Mutating a minibinder against a YCII-related domain-containing protein from Vanrija

Target sequence: MPLYLAYCPDKEGNFAGRMKERQAHVSASAAGKKAGTTLFGRAFVDDAHSHHATERQKTPEDQHDGMAGSVMIYRYPTIEACWARIRGDAYWVEGVWDRERVVVREIIGAEGDDALRLVMEK

Starting binder sequence: MSEREYYREKAREAAARILRRLGFDKLADAVANGEYVPYYDDLVYTLIYRYLGPEEADKYAPYLF

The two are predicted to dock like this:
């Protein structure tokens, strides 16, 4: 079963939209993890909130957010199915993600990929 | 036809109609025909949730997974 990396950067300044649509996005992610078609899903951070940025660059009021997009690993029979899943996501439909910058790449699988979900829980 | 099979079929048909509207005709056929189950169950749930609402998705969820 093919694996796909999905890199989904947010539109600039779209934190409010991300928070508004988050429940729908998380519900779909939970369904994919249950079905075995979402192996991994995380928000990624902007540079100001990354590990290489010092905490002295943060303000107390901005500490709640650094989310700048999503990264997922999906498992679907075809890239078309992967795109259909992405286009059905609330973050795509409501324009939280910058649709023009969404990238999907088939990635090379390895034995034991299903255990990725368990390892991520620690 | 069992209740589970009936509601799974209805969910797939609803998702297939959404997929055709989105331009995914071959995938819609595959979903409607029950191909690659369970690997499309979350796609079916996700599309119904988004386009028909969470209450409709929750109606089918006990039968999808």

All structures and effects on binding described here are computed predictions, not laboratory measurements.

1. The first step mutates the binder from L to I at position 27 (helix 2) and L to M at position 43 (helix 3). The predicted effect is negative. Both keep their contacts, I27 with target A81 and M43 with A84 and R85, but binder Y45 loses its hydrogen bond to target S27. The starting sequence remains the working design.

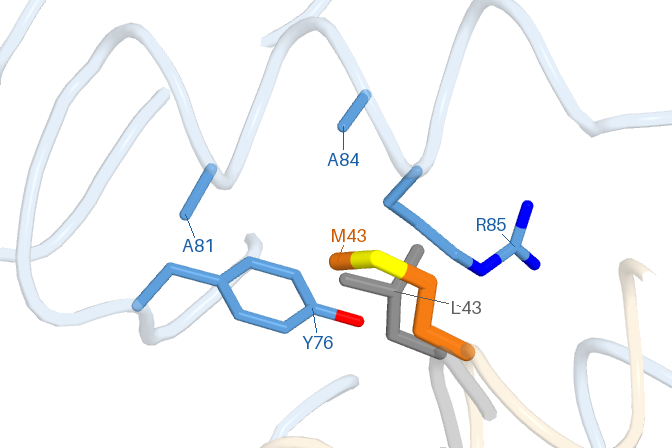
L to M at position 43 near target A84 and R85, with the old side chain gray, the new one orange and target residues blue. Throughout, dashed lines are the polar contacts of just the one model drawn; only those that persist from model to model count as bonds in the text.

2. R to S at position 12, V to F at position 44 and T to Y at position 46 are together predicted to be very harmful. No reliable complex emerges. Of the original residues, only T46 in helix 3 steadily touches the target, at A28 and R85, which makes its replacement the likeliest cause.

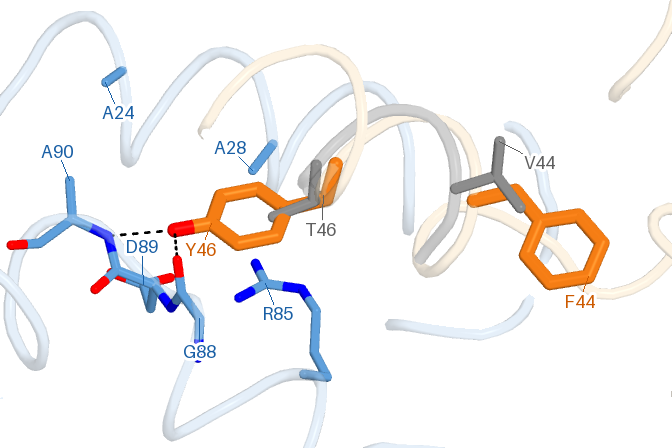
T to Y at position 46 and V to F at position 44, with target A28, R85 and G88.

3. T to Y at position 46, now alone, is far inferior by the score. This mutation suffices to leave the binder without a dependable placement. The space beside target A28 and R85 probably fits a small threonine but not an aromatic ring.

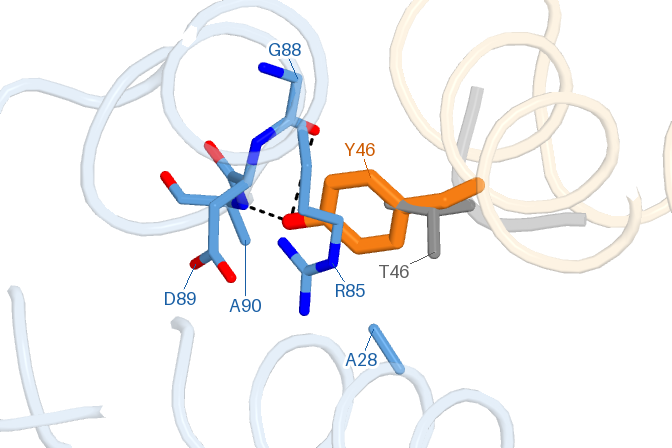
T to Y at position 46, with target A28 and R85.

4. With L to M at position 47 and F to Y at position 65, the predicted effect is negative. M47 only grazes target A84 and G88, as leucine does, and the terminal Y65 keeps phenylalanine's contacts with target A31, K34 and A35. The visible losses lie elsewhere, including the backbone hydrogen bond from binder L22 to target R87.

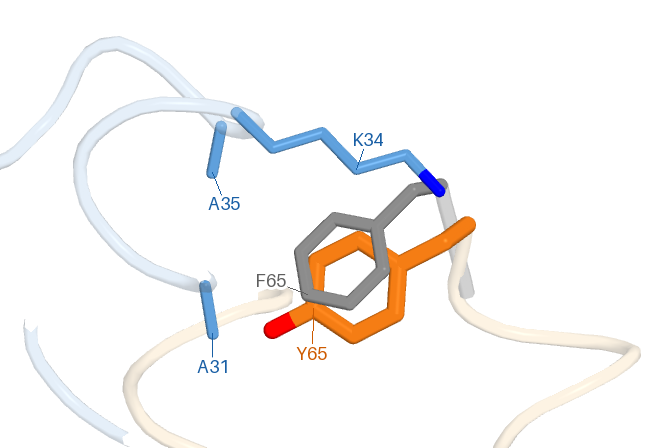
F to Y at position 65, with target A31, K34 and A35.

5. This step combines F to H at position 24, P to W at position 38 and Y to M at position 40. It is predicted to be very harmful, and the binding mode becomes uncertain. In the working design, loop residue F24 lies against target E80, W83, A84 and R87, while Y40 covers target Y76, P77 and A81. Replacing both rings may weaken packing, though the bulky W38 could also interfere.

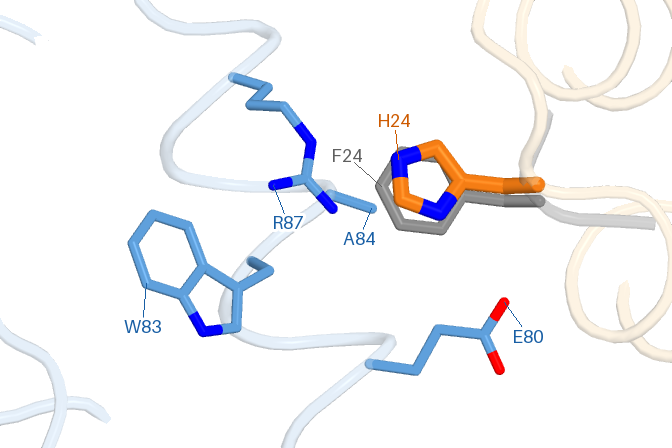
F to H at position 24, with target E80, W83, A84 and R87.

6. L to E at position 27, D to N at position 42 and Y to F at position 45 have a strongly negative predicted effect. The binder finds no convincing position. E27 brings charge to a nonpolar contact with target A81, N42 lacks the charge that pairs with target R85, and F45 lacks the hydroxyl that bonds to target S27. Any of these could matter.

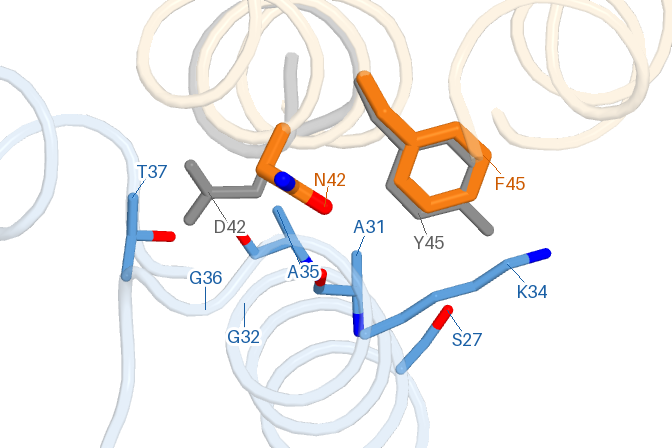
D to N at position 42 and Y to F at position 45, overlaid on the earlier design's pose, with target S27, A31 and T37.

7. R to H at position 50 is predicted to be very harmful by itself, leaving no trustworthy complex. The binder's R50, in helix 3, rests on target V93 and forms a salt bridge with E94. Histidine's rigid ring may fit poorly where a flexible chain can adapt.

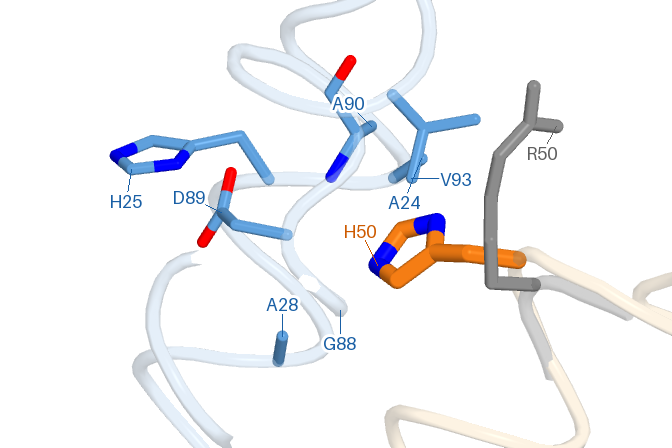
R to H at position 50, with target G88, A90 and V93.

8. The variant with L to H at position 47, Y to L at position 49 and R to L at position 50 is far inferior by the score. Its placement is unresolved. It gives up both the Y49 ring, which meets target A24 and S27, and the R50 pairing with target E94, but the separate costs are unknown.

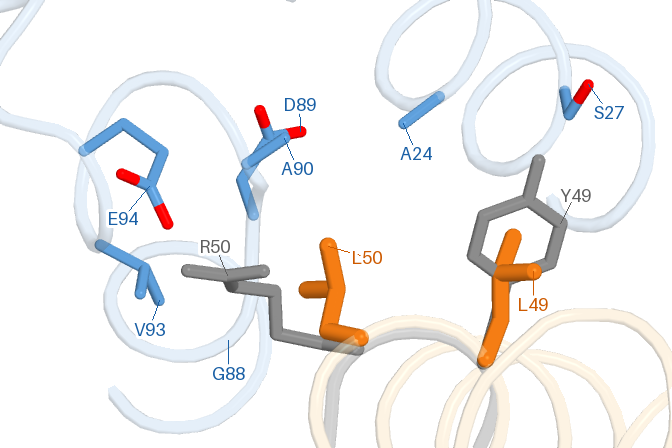
R to L at position 50 and Y to L at position 49, with target A24, S27, V93 and E94.

9. D to E at position 42, in helix 3, is predicted to be harmless but no help. Glutamate keeps the hydrogen bonds to target T37 and Y76 and the salt bridge to R85, while losing contact with A31. The site seems to accept a carboxylate at either length. The working design retains D42.

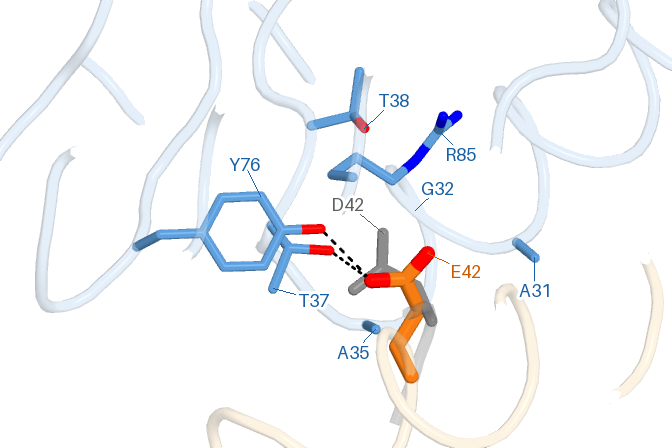
D to E at position 42, with target T37, Y76 and R85.

10. For Y to E at position 40 with R to S at position 50, the predicted effect is strongly negative. No credible arrangement results. Glutamate puts a charge where tyrosine covers the largely nonpolar target patch of Y76, P77 and A81, and serine cannot form a salt bridge with target E94. This step cannot separate the two effects.

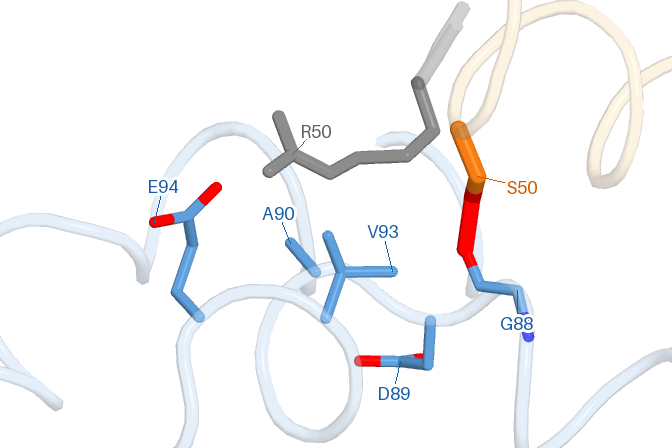
R to S at position 50, with target G88, A90, V93 and E94.

11. D to N at position 42, R to K at position 50 and Y to K at position 51 prove far inferior by the score. The complex is again poorly defined. As in step 6, N42 removes the carboxylate facing target R85. The lysines confound that reading, since they also alter the binder surface near target V93.

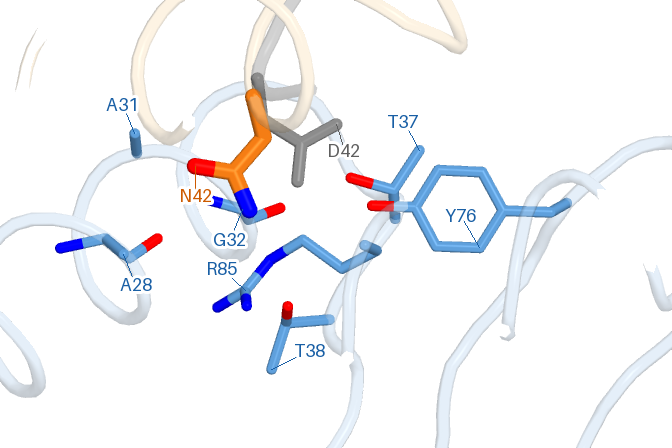
D to N at position 42, overlaid on the earlier design's pose, with target T37, Y76 and R85.

12. V to S at position 37 and F to I at position 65, both in loops, are predicted to be helpful. Neither residue at 37 steadily contacts the target. I65 trades the ring's packing on target A31, K34 and A35 for a backbone hydrogen bond to K34. Binder D42 loses its salt bridge to target R85, so the contacts do not readily explain the gain. Both mutations enter the working design.

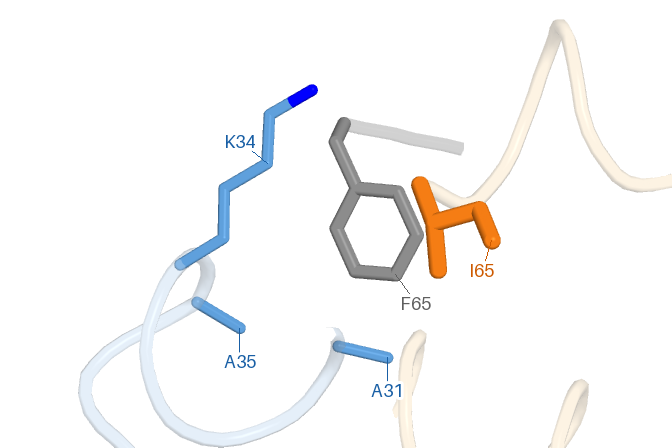
F to I at position 65, with target A31, K34 and A35.

13. R to Y at position 50 has a strongly negative predicted effect, with no reliable placement of the binder. In the current working design, R50 lies against target G88, A90 and V93. As with histidine, a ring may be too unyielding so near the target's backbone.

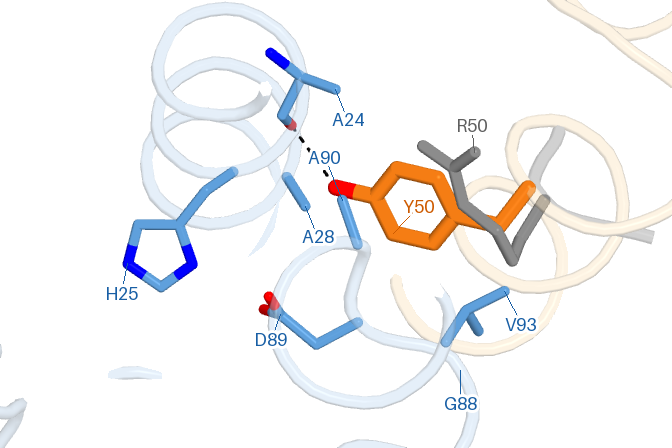
R to Y at position 50, with target G88, A90 and V93.

14. Together, F to M at position 24, Y to N at position 36 and Y to F at position 40 are inferior by the score. M24 keeps target W83, A84 and R87 but loses E80, N36 still meets target P77, and F40 loses target Y76. Smaller side chains plausibly cover this surface less well.

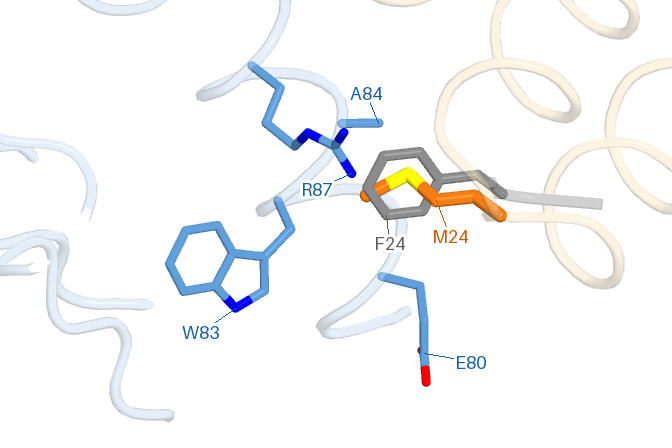
F to M at position 24, with target E80, W83, A84 and R87.

15. L to E at position 22, R to F at position 50 and Y to E at position 51 are predicted to be very harmful. The binding mode dissolves into uncertainty. Binder L22, in helix 1, normally rests on target R87, while Y51 bonds to that residue's backbone and touches V93. Glutamates may replace these contacts poorly despite the nearby positive charge, and position 50 again carries a ring.

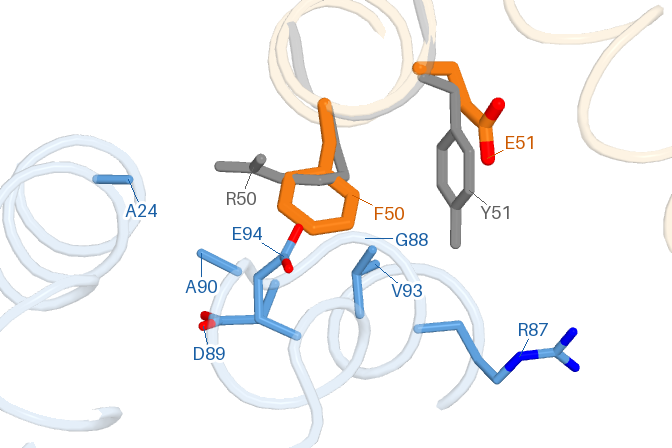
R to F at position 50 and Y to E at position 51, overlaid on the earlier design's pose, with target R87, A90 and V93.

16. The mutations K to E at position 26, L to M at position 43 and Y to Q at position 49 have a positive predicted effect. M43 adds target A81 to its contacts with A84 and R85. E26 sits near the like charge of target E80, and neither residue at 49 makes steady contact. Methionine's reach may help, but it also appears in the inferior step 1, so credit stays with the group. All three join the working design.

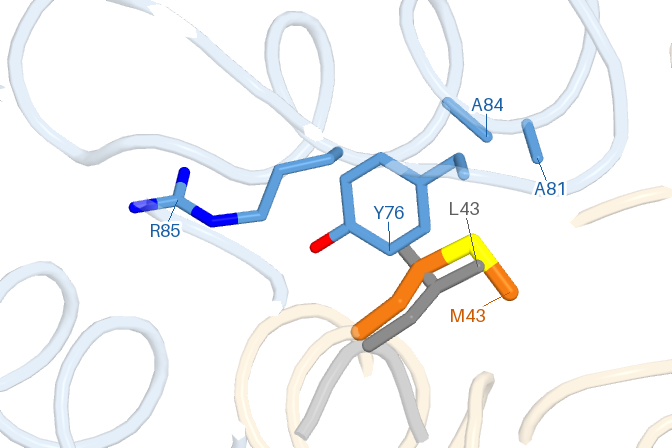
L to M at position 43, with target A81, A84 and R85.

17. D to E at position 25, L to I at position 27 and L to I at position 47 are far inferior by the score. Positions 25 and 47 have little target contact before or after. I27 still touches target E80 and A81 but lacks leucine's backbone hydrogen bond to E80, and binder T46 and R50 lose target G88. Given step 1, isoleucine's branching near the backbone may suit helix 2 poorly, though it is never tested alone.

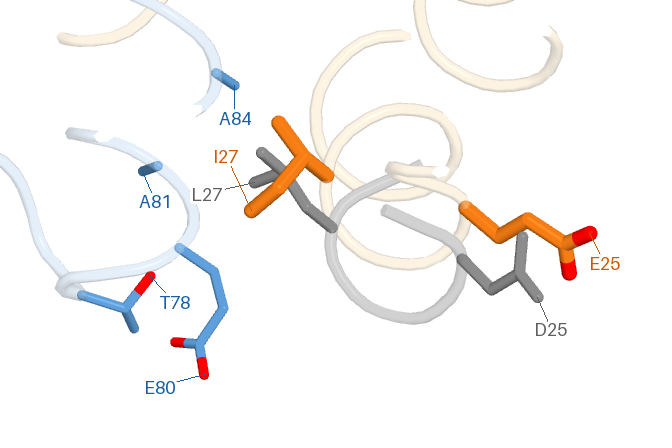
L to I at position 27 and D to E at position 25, with target E80 and A81.

18. R to S at position 50, this time alone, is predicted to be helpful. Where arginine simply leans on target G88 and A90, serine hydrogen-bonds to their backbone and still touches V93. Binder Y45, T46 and Q49 gain contacts with target S27, A28 and A24, respectively, suggesting that helix 3 settles more closely. The loss in step 10 may therefore reflect E40 or the different background. The working design takes S50.

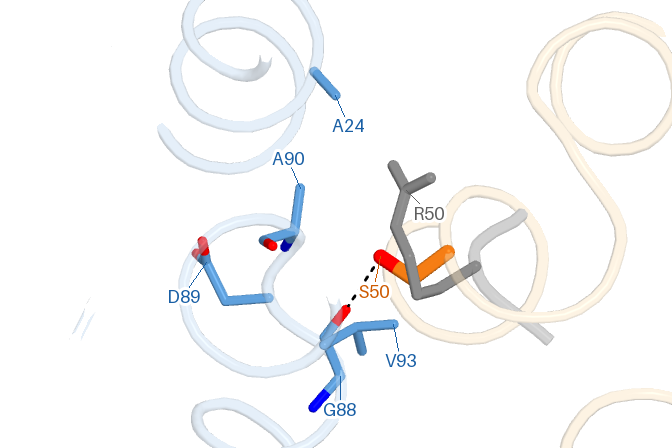
R to S at position 50, with target G88, A90 and V93.

19. With Y to F at position 40, S to R at position 50 and I to F at position 65, the predicted effect is strongly negative. The binder moves to another site: F40 meets target F44 and V71, R50 pairs with target D113, and F65 brushes target V119 and K122. Each residue is compatible with the original site in earlier designs, so no single cause is evident. The mutations are dropped.

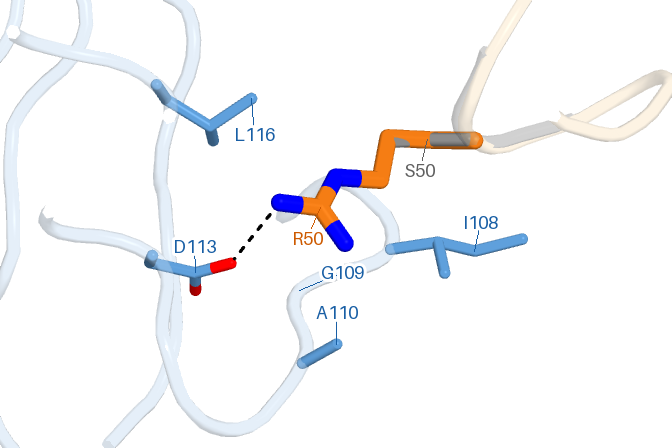
S to R at position 50, with the old binder overlaid on the new pose near target I108 and D113.

The best design comes from step 18 and carries E26, S37, M43, Q49, S50 and I65. It is far superior to the start by the score, and its interface is predicted with confidence.

Final binder sequence: MSEREYYREKAREAAARILRRLGFDELADAVANGEYSPYYDDMVYTLIQSYLGPEEADKYAPYLI

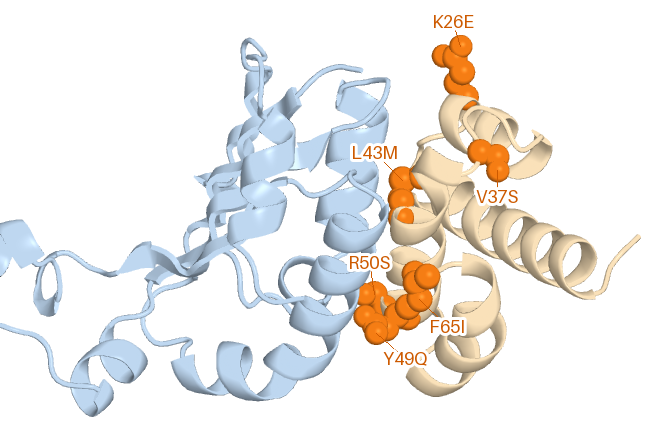
The final complex, with the target pale blue, the binder pale orange and side chains that differ from the start as orange spheres.

The predictions favor a binder whose helix 3 carries most of the interface. They favor an acid at position 42 facing target T37, Y76 and R85, a flexible nonpolar residue at 43 over A84 and R85, and a small threonine at 46 beside A28 and G88. At 50 they prefer serine, which bonds to the target backbone at G88 and A90. The best design also keeps tyrosines at 40, on target Y76, P77 and A81, and at 45 and 51, bonded to target S27 and the R87 backbone. Outside that helix, F24 covers target W83 and A84, flanked by L22 on R87 and L27 on A81.

The clearest things to avoid are tyrosine at 46 and histidine or tyrosine at 50, each predicted to be very harmful alone. Asparagine at 42, isoleucine at 27 and replacements for F24 or Y40 also fare poorly in the predictions, although only in combination with other mutations.